# Mutational analysis of a nanobody designed against a Bacillaceae tRNA methyltransferase

Target, a tRNA methyltransferase from Bacillaceae: MKLIQNMVNYKVNIITGAELFKYARQFNVKISREDAEKIADYVRGKQLDIFDDEARSKALKDIAKITSPLTAKEINRVFVLLAK

Starting nanobody, numbered sequentially along the chain: QVQLQESGGGLVQPGGSLRLSCAASGFRVRFAILYWVRQAPEKGLEWVSTIISFFGDTYYKDSVKGRFTVSRDNAKNTLYLQMNSLKPEDAAQYYCAKWTPSPGSGSDDDGDGGYRGQGTQVTVSS

The predicted pose of the binder on its target:
């Protein structure tokens, strides 16, 4: 559904580091507060479509560079959970 | 297997309230994106509300904002729609649905091809 995809992409585009850290803790996704802030800064304003495989893959590679491969793995877990 | 079962519909007077339930199995509500759609006779499916359980964010069709509240109980694996100040135009068959990004039978454009239950009827009459 394009409407629901837009809602999710919108939330990702505006998410704050504090929100990301809070949600990650709630769902046992292990990301430091510092990395959460870096990820939020990375995604803000990019109009990222996390449901497009190429865009998502590039974002995960970039996140691994600005944080770590381990943090990128944790972020990918969030997407896998949403896709189920 | 993903299954959803709606309940809680009924007949109410204008201004009345109903609480719809959507019992889920085969997946965990707390990680899902779930939504309510409705269908009045001879009309298409109409989106009503969405909850993005991971973030806790909720979204509503403009005509139901302030009157309807979507929520979930993760322990009971159940989605709810609290409907207040019901109007005759709210009368419809209400379905809960699990959204998936996969395009197979789970197309999310209208909820028709996705995972949804059999629905529950809401009737509003004076």
């Amino acid at each position: 559904m394009k409407l629901i995809q837009n809602m999710v992409n919108y939330k990702v585009n505006i998410i704050t580091g504090a929100e990301l850290f809070k949600y990650a803790r709630q769902f046992n996704v292990k990301i430091s507060r510092e990395d959460a802030e870096k990820i939020a800064d990375y995604v803000r304003g990019k109009q990222l479509d996390i449901f497009d495989d190429e865009a998502r893959s590039k974002a995960l590679k970039d996140i691994a560079k600005i944080t770590s491969p381990l943090t990128a793995k944790e972020i990918n877990r969030v997407f896998v959970l949403l896709a189920k | 297997q993903v299954q959803l079962q709606e309940s809680g519909g009924g007949l109410v007077q204008p201004g009345g309230s109903l609480r719809l339930s959507c019992a889920a199995s085969g997946f965990r509500v707390r990680f899902a994106i779930l939504y309510w759609v409705r269908q009045a006779p001879e009309k298409g499916l109409e989106w009503v509300s969405t909850i993005i359980s991971f973030f806790g964010d909720t979204y509503y069709k403009d005509s139901v904002k302030g009157r309807f509240t979507v929520s979930r109980d993760n322990a009971k694996n159940t989605l709810y729609l609290q409907m207040n100040s019901l109007k005759p135009e709210d009368a419809a068959q209400y379905y809960c649905a699990k959204w998936t990004p996969s395009p197979g039978s789970g197309s999310d454009d209208d909820g028709d091809g996705g995972y949804r239950g059999q629905g529950t009827q809401v009737t509003v009459s004076s």

All structures and binding changes described here are computed predictions, not measurements.

## Round 1: F55W

F55W, in CDR2, increases predicted affinity and becomes the template. Both rings contact target K11 and Y23, but tryptophan trades I15 and a backbone hydrogen bond to Y23 for V8 and V12. The larger indole may cover this helical surface better, outweighing the packing lost by binder I52 and F54.

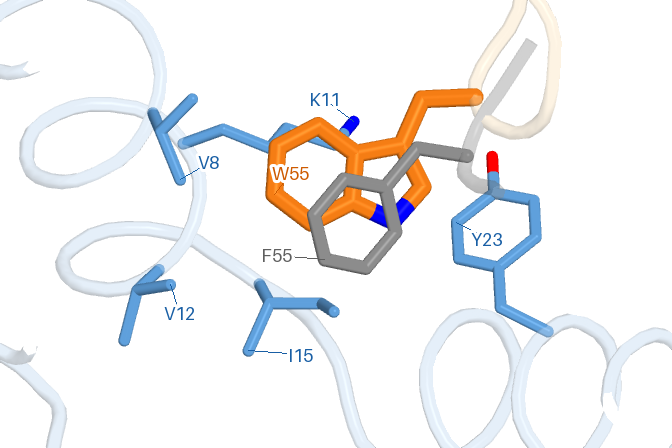
F55W near target V8, K11, V12, I15 and Y23, with the old side chain gray, the new one orange and target residues blue. Dashes in these pictures mark polar contacts in a single prediction; the text counts only contacts that most of the models share.

## Round 2: K98E

The CDR3 mutation K98E has a strongly negative predicted effect and is dropped. The lysine lightly contacts target K84, whereas the glutamate variant cannot be placed reliably. Because K84 ends the modelled chain, repulsion from its terminal carboxylate is one possible cause.

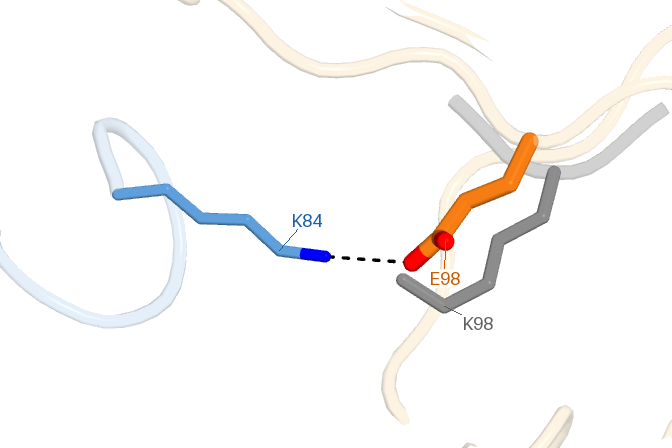
K98E with target K84.

## Round 3: Y59L

With Y59L in CDR2, predicted affinity decreases, so tyrosine stays. Leucine still meets target M7 and adds L3, while M7 shifts its packing from binder W47 to I52. A flat ring may enclose the methionine better, although the contacts give no clear explanation.

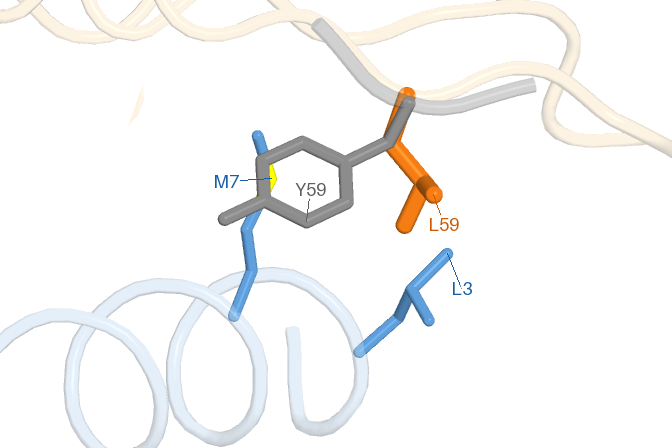
Y59L beside target L3 and M7.

## Round 4: D110P

Predicted affinity increases with D110P in CDR3, which is carried forward. The aspartate has no stable partner, and proline only grazes target M1. Binder D108 leaves M1, while binder S107 gains a backbone hydrogen bond with target K2. Proline may therefore act by restricting the loop to a suitable shape.

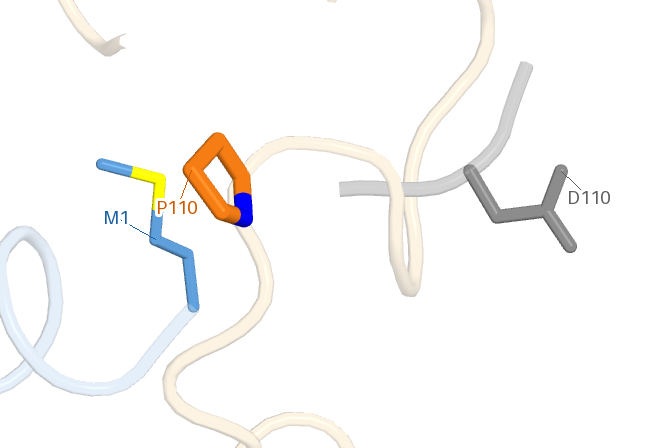
D110P near target M1, with the old binder superposed on the new pose.

## Round 5: P101Y

P101Y, also in CDR3, has a positive predicted effect and joins the template. Proline contacts target F51, L82 and A83. Tyrosine exchanges L82 for Q5 and F79 and hydrogen-bonds to the F51 backbone, while its main chain bonds to that of A83. Both greater reach and a backbone NH, which proline lacks, plausibly help.

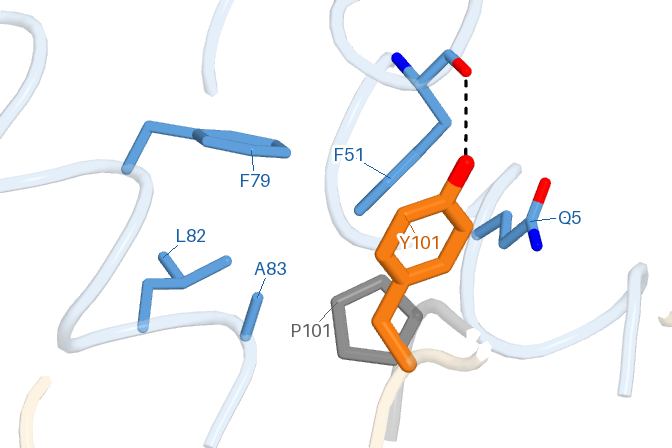
P101Y among target Q5, F51, F79, L82 and A83.

## Round 6: F54L/D57I

The CDR2 pair F54L/D57I lowers predicted affinity and is discarded. Leucine retains target F27 but swaps L82 for Q26. Isoleucine still lies against target K11 but cannot form the aspartate's salt bridge. Losing that charge pair is a plausible cost, though the two mutations are not tested separately.

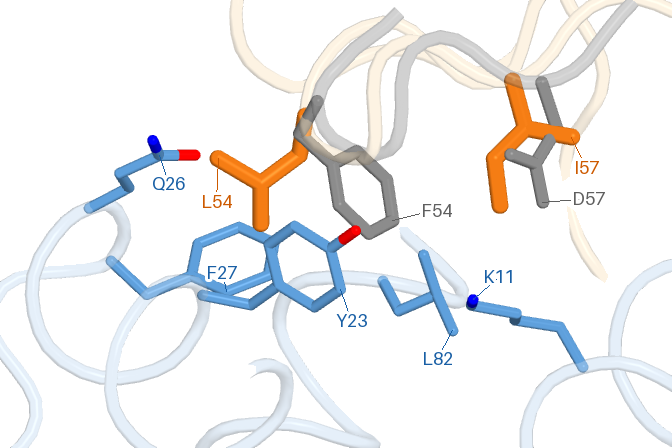
F54L/D57I with target K11, Y23, Q26, F27 and L82.

## Round 7: W55F/D112G

For W55F/D112G the predicted effect is negative, and the template stands. Phenylalanine regains target I15 but gives up V8 and L82, while CDR3 position 112 only brushes target M1 with either residue. The result agrees with round 1 in favoring tryptophan, although the flexible glycine may contribute.

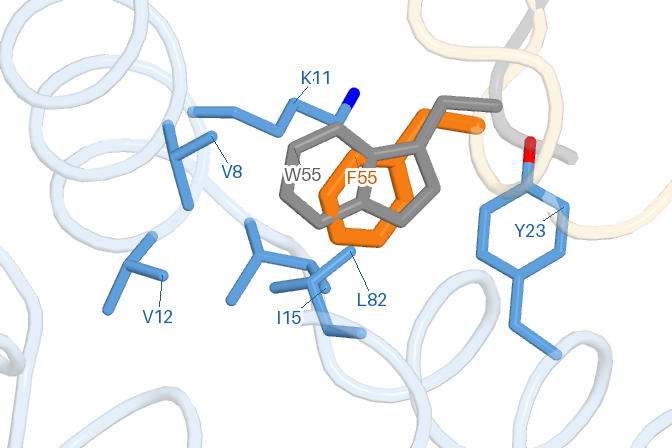
W55F among target V8, K11, V12, I15, Y23 and L82.

## Round 8: K98Q

K98Q decreases predicted affinity and is not kept. In this template the lysine hydrogen-bonds to the backbone of target K84, whereas glutamine finds no lasting partner. Binder Y101 also loses its backbone bond with target A83. Together with round 2, this suggests a preference for positive charge here.

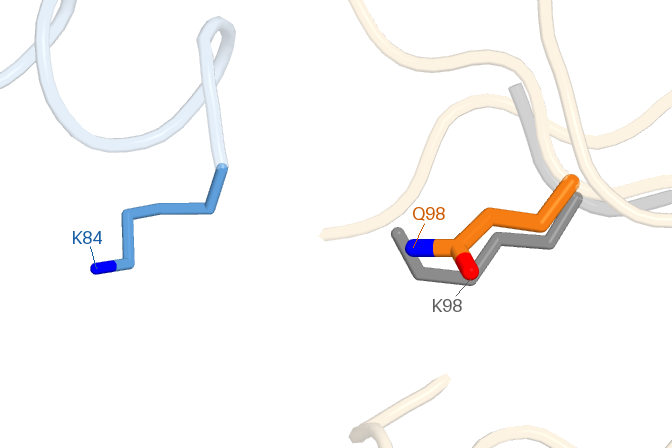
K98Q with target K84.

## Round 9: Y35Q

The predicted effect of Y35Q, in CDR1, is negative, and tyrosine is retained. The ring spans target M1 and I4, but glutamine reaches only I4. Binder W47 and P110 also lose M1, although D108 gains it. The aromatic ring probably helps seat the target's N-terminus.

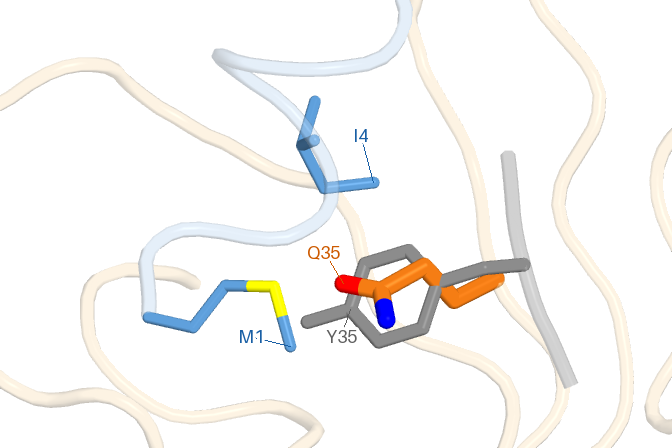
Y35Q beside target M1 and I4.

## Round 10: G106N

G106N leaves predicted affinity essentially unchanged and is not adopted. Either residue at this CDR3 position only skims target K2, so the added amide appears to be tolerated without contributing. A new contact between binder I33 and target L82 brings no evident benefit.

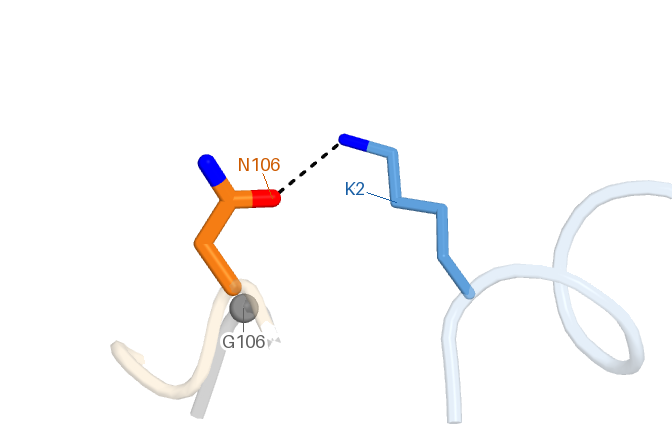
G106N near target K2.

## Round 11: R30S/I52T/S107R

Predicted affinity falls sharply with R30S/I52T/S107R, and all three are dropped. In CDR1, position 30 moves from the edge of target Q26 onto F27. T52 loses isoleucine's light contact with target M7 and V8, and R107 loses serine's with M1 and K2. Binder Y35 and W47 release target M1, and T50 releases target I4. New contacts with target Y23 and L81 apparently fail to offset this loosening, which cannot be assigned to one mutation.

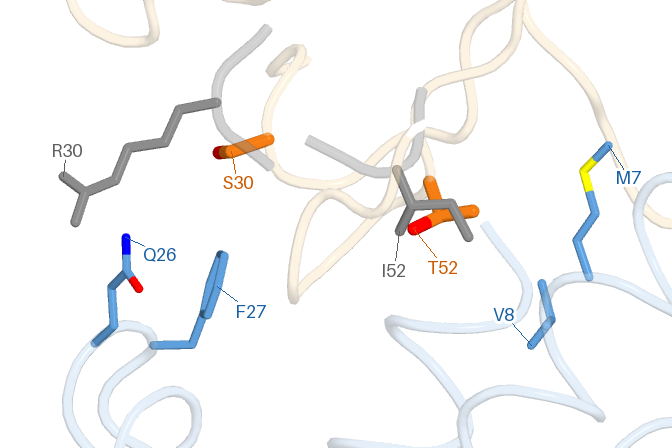
R30S/I52T with target M7, V8, Q26 and F27.

## Round 12: W55K

W55K causes a large decrease in predicted affinity, leaving the template as it is. Tryptophan lies against target V8, K11, Y23 and L82, of which lysine keeps only Y23. Lost nonpolar coverage and a positive charge near target K11 are both likely penalties.

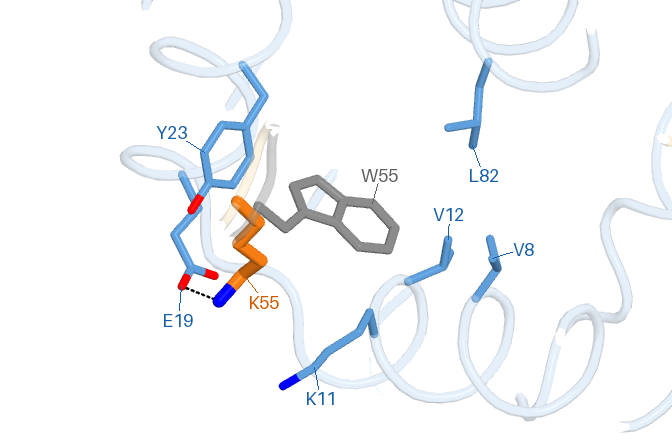
W55K among target V8, K11, V12, E19, Y23 and L82.

## Round 13: F31S/T100S/Y101L

F31S/T100S/Y101L raises predicted affinity and becomes the template. S31 in CDR1 still contacts target F27, while S100 sits more loosely against target K84. L101 loses target Q5 and the hydrogen bond to F51 but preserves packing with F51, F79 and A83 and the A83 backbone bond. Binder R30, I52 and F54 gain packing with target F27, M7 and Y23, respectively. Smaller side chains may let the interface settle closer, but the gain belongs to the set.

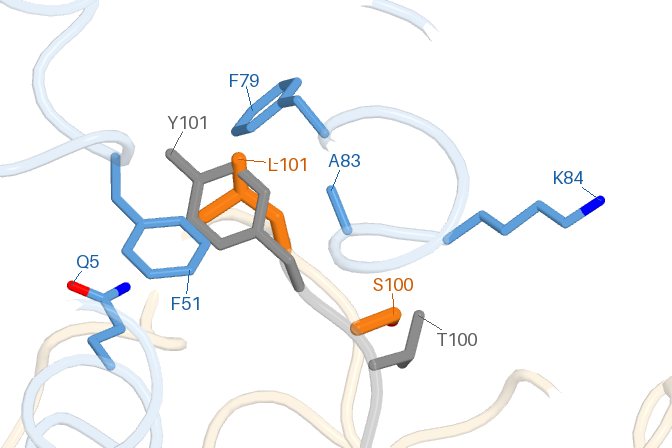
T100S/Y101L with target Q5, F51, F79, A83 and K84.

## Round 14: I52Y

The predicted effect of I52Y in CDR2 is strongly negative, so isoleucine remains. Tyrosine keeps target M7, trades V8 for I4 and hydrogen-bonds to the I4 backbone. Binder T50, however, loses target I4 and M7, suggesting that the bulky ring crowds out its neighbor.

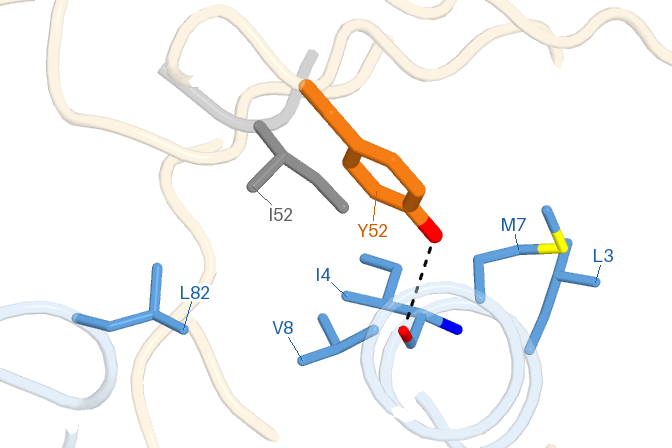
I52Y among target L3, I4, M7, V8 and L82.

## Round 15: S100T

The reversion S100T is predicted to be neutral, and the template keeps serine. Threonine replaces marginal contacts with target A83 and K84 by a hydrogen bond to the A83 backbone. That bond seems to add little, and T100S is unlikely to account for round 13.

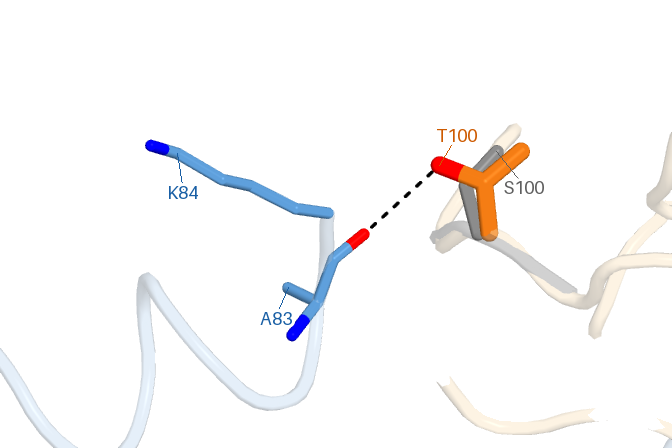
S100T beside target A83 and K84.

## Round 16: F54M/G106N

With F54M/G106N, predicted affinity increases and both mutations are kept. Methionine retains target F27, L81 and L82 while giving up Y23 and V78, and N106 stays peripheral, near target K2 and Q5. The neutral result for G106N in round 10 points to methionine, albeit from an earlier template. Its flexible chain may fit better, but the contacts alone do not explain the gain.

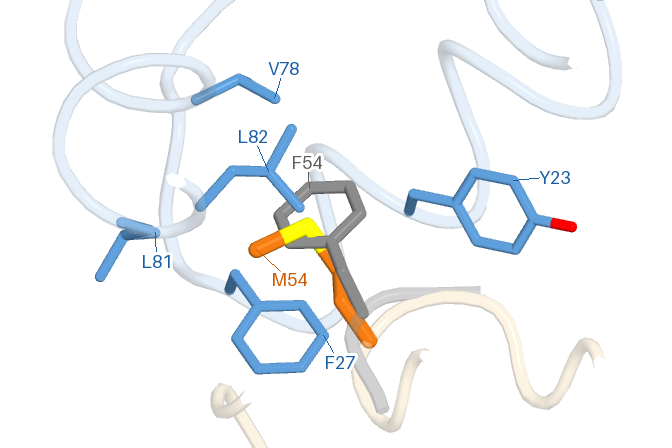
F54M among target Y23, F27, V78, L81 and L82.

## Final design and target preferences

The best design, from round 16, carries F31S/F54M/F55W/T100S/P101L/G106N/D110P. Its predicted affinity is far above that of the start, and its interface is modelled with confidence.

Final nanobody: QVQLQESGGGLVQPGGSLRLSCAASGFRVRSAILYWVRQAPEKGLEWVSTIISMWGDTYYKDSVKGRFTVSRDNAKNTLYLQMNSLKPEDAAQYYCAKWSLSPGSNSDDPGDGGYRGQGTQVTVSS

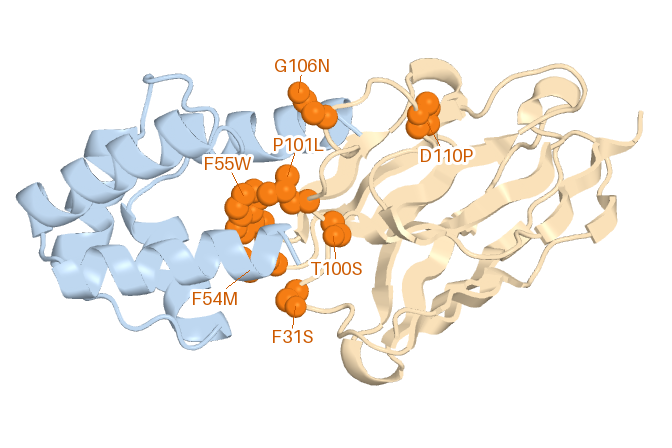
The final complex, with the target pale blue, the binder pale orange and side chains that differ from the start as orange spheres.

The predictions favor a largely nonpolar binder surface against the target's helices. Binder Y35, framework W47, T50, I52 and Y59 cover target M1, L3, I4, M7 and V8, with aromatic rings preferred at 35 and 59 and a compact aliphatic chain at 52. Position 55 favors tryptophan, and methionine suits 54, beside target F27, L81 and L82. Binder W99 and L101 meet target F51, with 101 favoring a sizeable hydrophobic residue whose backbone can bond to target A83.

The favored polar features are binder K98 at the target's C-terminus, binder D57 paired with target K11, and backbone bonds from binder S105 and S107 to the target's N-terminus, possibly supported by P110. Positions 100 and 106 tolerate the small substitutions tried.

The predictions argue most strongly against an acid at 98, lysine at 55, a bulky ring at 52 and the combination R30S/I52T/S107R.